Tuning a helical minibinder against a bacterial killing trait protein

A single tyrosine supplies the only aromatic ring in this binding site on a bacterial Killing trait domain-containing protein. The rest of the helical surface is made largely of alanines, threonines and branched hydrophobic residues, with several other polar side chains and one arginine. An 82-residue minibinder was mutated against it, and each mutant was compared with the best design so far, called the template. All structures and changes in binding were computed, and none was tested by experiment.

Target sequence: MPYTSLTTSDSSITPQIMQDEGTMKAFQSVAQSTALAVQDAVDNLRNVNTISSTAIGVAMAQMLAVPADAEQYTPIVTAAQALATSAAANFLVVGQNAATVLSGFPSK

Starting binder: SRKEAAIEAVEEALEESEENGGGGESQLNLIDVLVDFLVAVNDDDGVDIEAILEYYENQDFLSEDNKSALRRLRRRVRRRRR

Predicted complex (target, then binder):
């Protein structure tokens, strides 16, 4: 059977203990903001992937419909791939920065 | 044609992105020209881009987040056609 332990709070908390509580609240705020930034980067990547995939799909459908004109659509495919690559690189950077920020806080 | 003009705009935006090293402004430019290409295909070739996107946003195999992204693209295409 577990004990119910009555713990009396010590009201004489030192300034260092109060600073540690402020650090924990700052960490919690940074962790929440970091998670939101990662989610925003995921949402942006999802939007970009939708645009790039649609443009590539349409360009490829046009290439198949009129093979003699296929070369004119190469810039569409290239631009869509460049956009997707840029958004993926942005997400990677956001994720790496989030990991770095969070690793700088206490691991308790 | 509108399609040919849209492809040329995509080429210009891609060259500018490569010269400027990319970044947020380059992404917005690429998004704009790719959406214009979709509108141009609709106008020149009669491909109903909005109907295609609406069809996919109603499919059960897509997550709600993906459906929302398709819906946003469909609305962007509609605004650009006006």

In the starting model, binder helix 1 lay against the target's Y73, P75 and I76. Helix 2 covered target I51, T54, V58, A80 and L83, while helix 4 met target R46, N47 and T50.

The mutant L14H+G24L was expected to be a stronger binder, and it became the template. Histidine in helix 1 rested on target T78 and A79 as leucine had, and position 24 in helix 2 made no lasting contact before or after. Elsewhere, target Q62 exchanged its hydrogen bond with binder K3 for one with D45. Neither mutation could be credited alone, and their own contacts did not explain the gain.

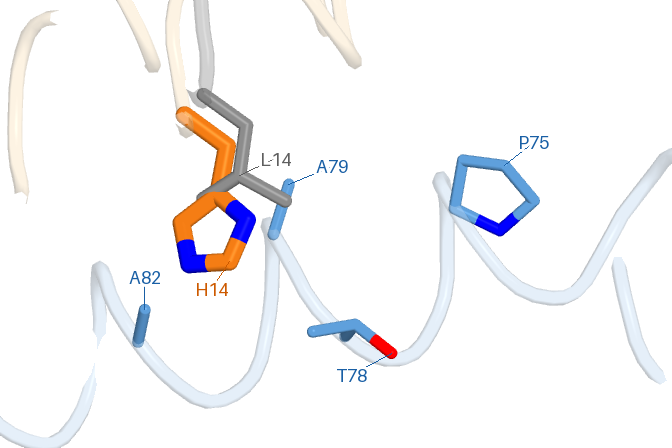
L14H beside target T78 and A79, with the old side chain gray, the new one orange and target residues blue. In every panel, a dashed line is a polar contact in that particular model; only those that persist from model to model count as bonds in the text.

L38Q was expected to be a much weaker binder. The helix 2 leucine had covered target T54 and V58, and with glutamine the binder could not be placed reliably. A polar amide probably suited these methyl-bearing side chains poorly.

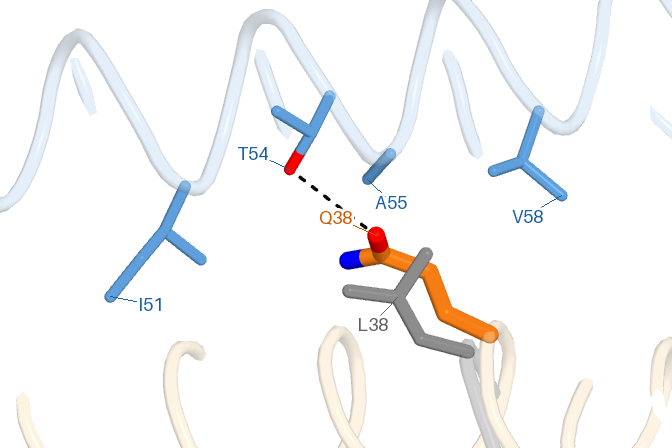
L38Q among target I51, T54, A55 and V58.

With I7Y+E11L, much weaker binding was predicted. In helix 1, tyrosine kept the isoleucine's contacts with target Q72 and P75 but lost Y73 and I76, while leucine met P75 as glutamate had. Binder K3 also stopped resting on target Y73. The new ring may have been too bulky, although the two mutations were not separated.

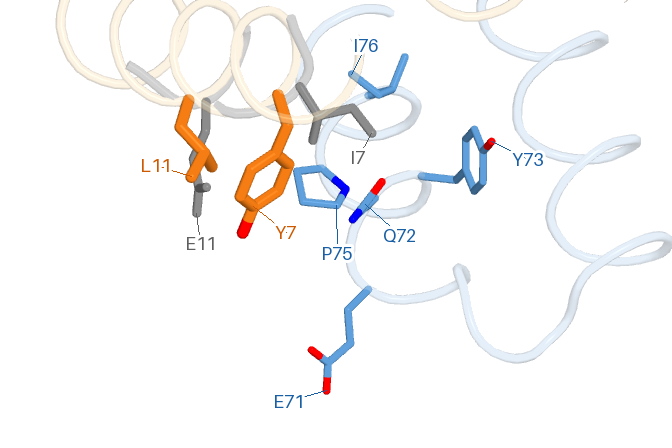
I7Y+E11L near target Q72, Y73, P75 and I76.

L73I gave what was expected to be a far weaker binder. The helix 4 leucine had fitted against target T50, I51 and T54, whereas isoleucine held no steady contact, and binder D65 and N66 lost their polar bonds to target R46. Isoleucine branches closer to the backbone, so shape apparently mattered even between equally sized hydrophobic residues.

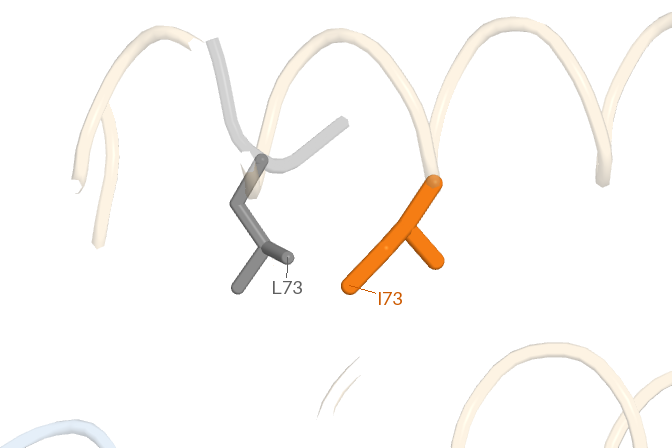
L73I, with the template superimposed on the mutant's pose.

D45A was expected to be a weaker binder. The helix 2 aspartate had formed a hydrogen bond with target Q62, which alanine only grazed. A methyl group cannot accept such a bond, and this likely accounted for the loss.

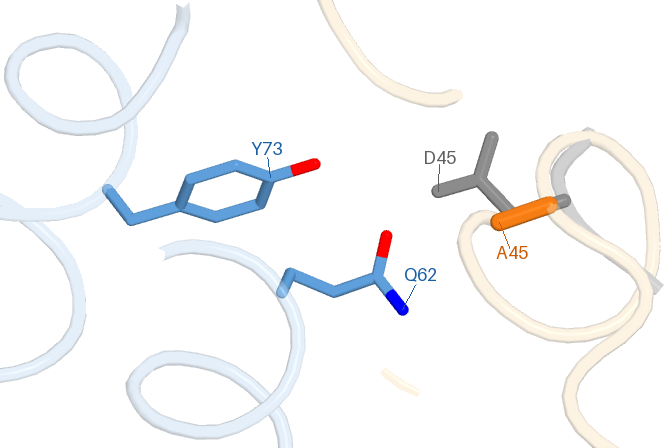
D45A next to target Q62 and Y73.

For L34D+D45A, the expectation was a much weaker binder. Binder L34 in helix 2 had touched target I51 and A80, and D45 had bonded to target Q62, but the mutant yielded no dependable model of the complex. Because D45A alone cost less, a charge in the leucine's nonpolar surroundings probably added to the damage.

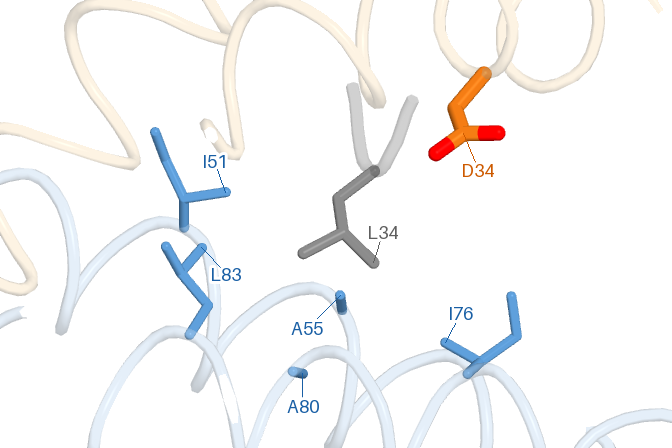
L34D, overlaid on the template's pose, among target I51, A55, I76, A80 and L83.

D65Q was expected to bind about as well as the template and was not kept. Glutamine in helix 4 still lay against target R46 but gave up the salt bridge, suggesting that the charge pair contributed little.

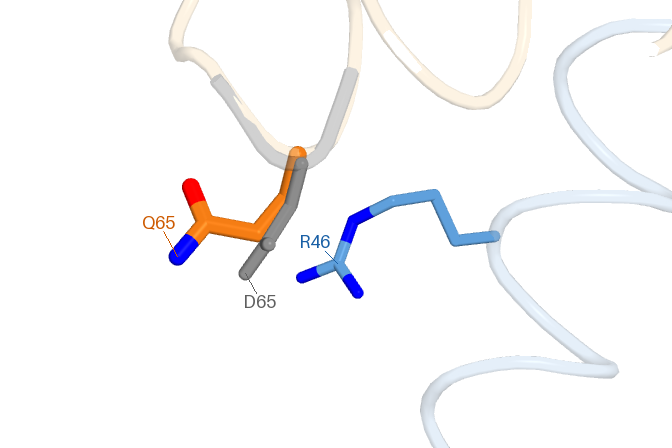
D65Q beside target R46.

L34H+L53I was predicted to be a far weaker binder. Histidine left target I51, contacted A55, A79 and A80, and formed hydrogen bonds to the target backbone at I76 and A80. Binder position 53 in helix 3 lost a marginal contact with target T54. The new bonds may not have repaid the cost of burying a polar ring, though L53I could have shared the blame.

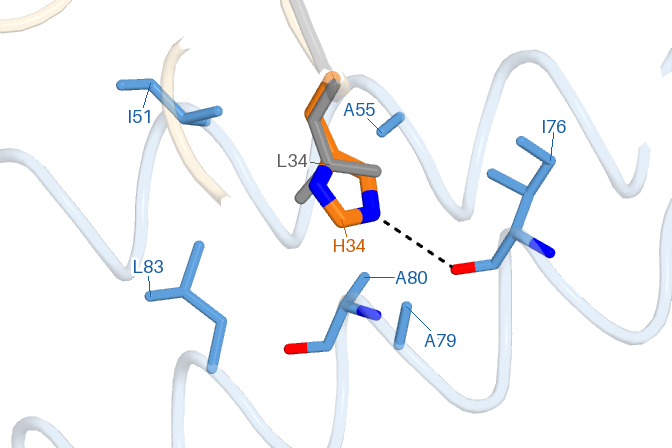
L34H among target I51, A55, I76, A79 and A80.

From I31K+V47A, a much weaker binder was expected. Lysine in helix 2 retained the isoleucine's contacts with target I51 and L83, reached V48 and bonded to N47. The loop alanine lost valine's faint contact with target Q62, and the hydrogen bonds of binder D45 and R72 disappeared. Either the new charge near hydrophobic residues or the smaller loop residue could have been responsible.

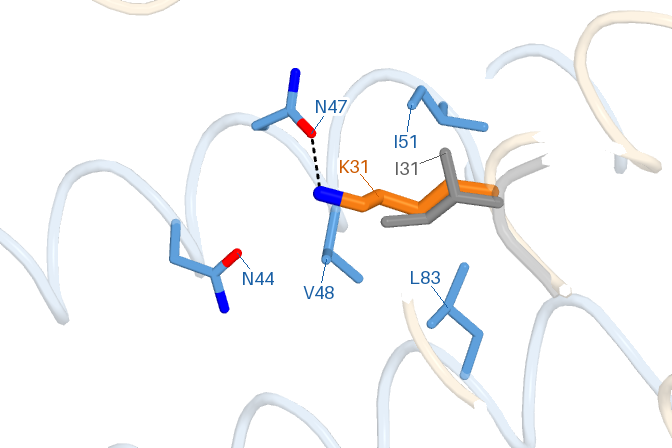
I31K near target N47, V48, I51 and L83.

Y56K was expected to be a stronger binder and joined L14H+G24L in the template. The helix 3 tyrosine had made no consistent target contact. Lysine formed a hydrogen bond to target T54, and binder L53 settled against the same threonine. The flexible chain presumably reached a hydroxyl that the rigid ring could not.

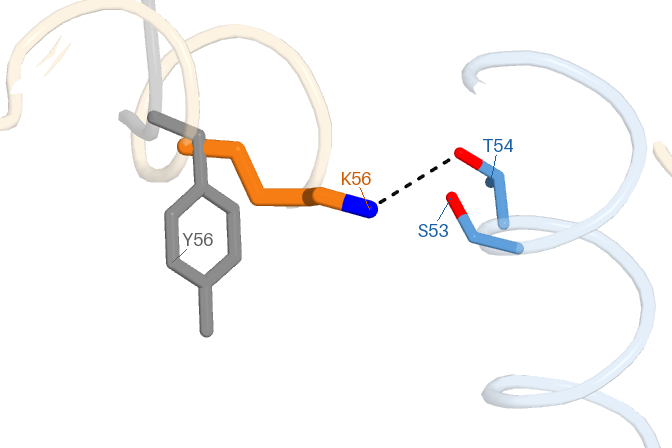
Y56K beside target S53 and T54.

V35I+I49A was expected to be a far weaker binder than this new template. Isoleucine in helix 2 gained a contact with target I51, but alanine in helix 3 no longer reached target V58. Binder D65 and A69 also parted from target R46. Lost packing may have outweighed the addition, although neither mutation was tried alone.

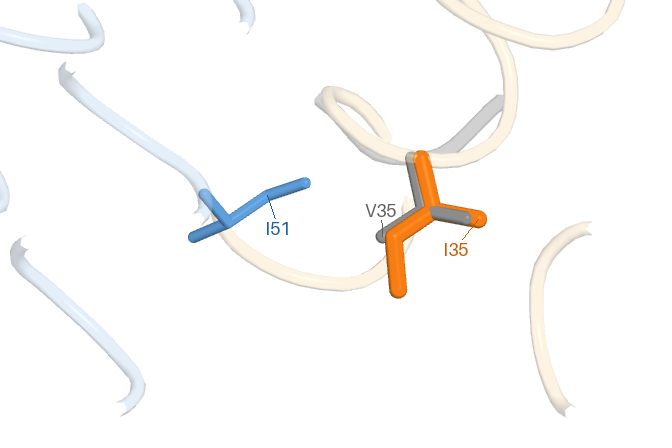
V35I next to target I51.

R72N left predicted binding about the same, and the template stood. The shorter asparagine in helix 4 lost the arginine's hydrogen bond to target N47, which therefore seemed dispensable.

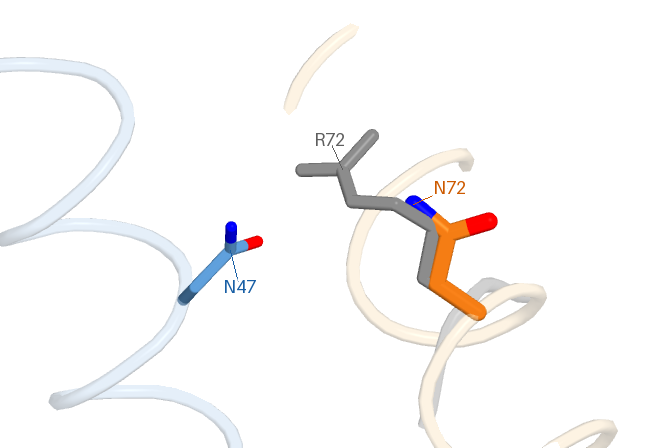
R72N near target N47.

D65G was expected to make little difference and was not carried forward. Glycine removed the salt bridge and nearly all contact with target R46. Together with D65Q, this implied that neither charge nor bulk was needed here.

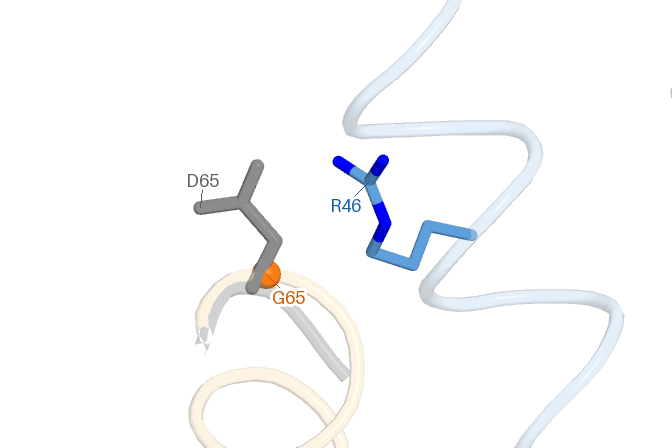
D65G near target R46.

With I31Q, expected binding was essentially unchanged, so isoleucine stayed. Glutamine kept the contacts with target V48 and I51, lost L83 and added a hydrogen bond to N44. A neutral polar residue thus appeared acceptable here, perhaps because its amide found a partner.

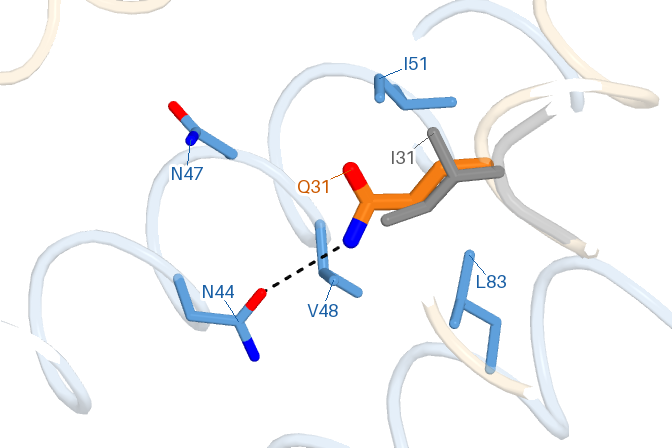
I31Q among target N44, V48, I51 and L83.

L38P was expected to be a much weaker binder. Proline still met target V58 but lost T54, as did binder L53, and the bond from binder D45 to target Q62 broke. Proline may have distorted helix 2, and the similar outcome with glutamine pointed to a need for leucine's nonpolar bulk.

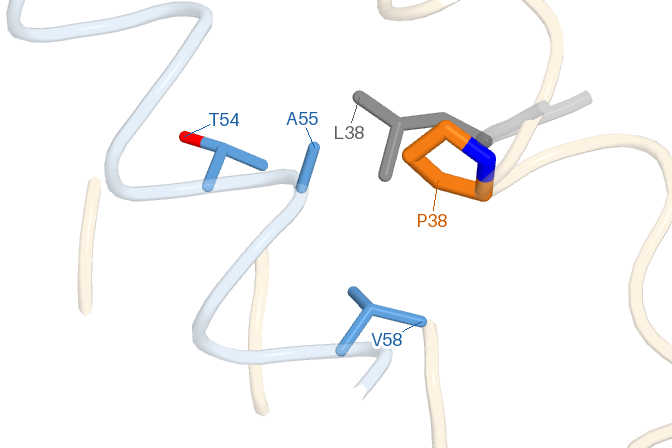
L38P beside target T54, A55 and V58.

For L34P, a weaker binder was predicted. Proline touched target I51 in place of the leucine's A80, and binder I31 came away from target L83. Helix strain or poorer filling of the nonpolar patch was a plausible cause.

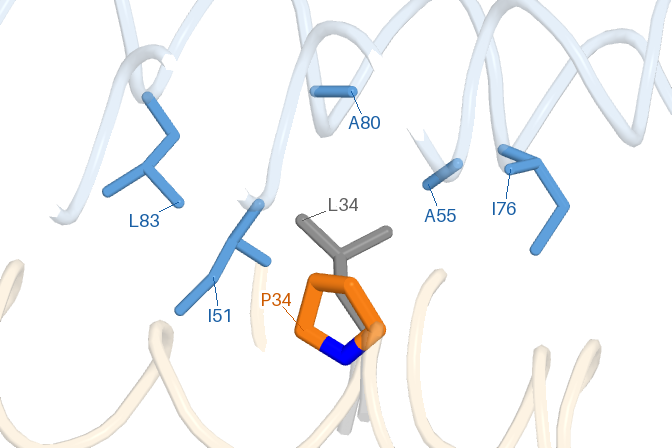
L34P among target I51, A55, I76, A80 and L83.

N66S was expected to bind much like the template and was not adopted. The helix 4 asparagine had lain against target R46 and formed a hydrogen bond with it, whereas serine scarcely reached it. Once more, an individual bond to this arginine seemed expendable.

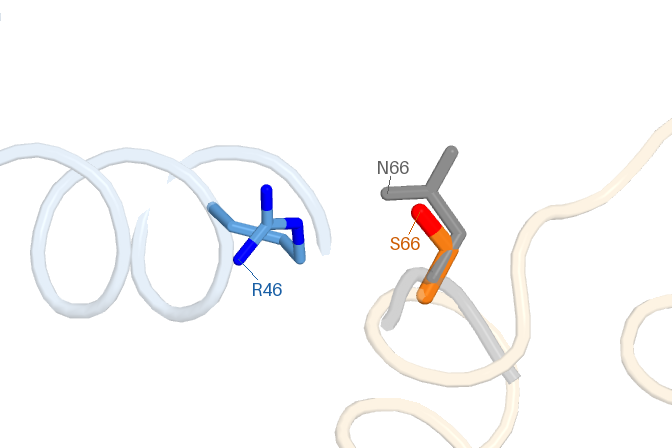
N66S beside target R46.

The best design overall carried L14H+G24L+Y56K and was expected to be a stronger binder than the starting protein.

Final binder: SRKEAAIEAVEEAHEESEENGGGLESQLNLIDVLVDFLVAVNDDDGVDIEAILEYKENQDFLSEDNKSALRRLRRRVRRRRR

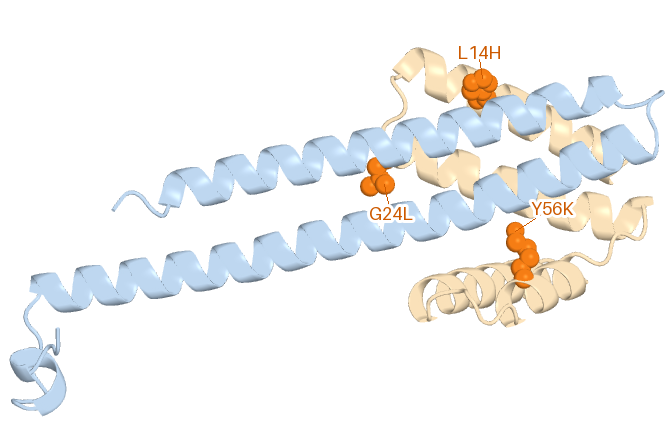
The final complex, with the target pale blue, the binder pale orange and side chains that differ from the start as orange spheres.

Against this target, the predictions favored a hydrophobic center of well-fitted leucines: binder L38 on target T54 and V58, binder L34 on target A80, and binder L73 on target T50, I51 and T54. Paired mutations suggested, less firmly, keeping the binder's isoleucines at 7 and 49 and retaining H14 together with L24. Two polar side chains were also favored, an acceptor at binder D45 for target Q62 and a long, flexible donor at binder K56 for target T54.

The predictions were tolerant at binder positions 65, 66 and 72, whose bonds to target R46 or N47 could be given up one at a time, and position 31 accepted glutamine. They disfavored proline at binder 34 or 38, a polar residue at 38 and probably at 34, isoleucine at 73, and loss of the acceptor at 45.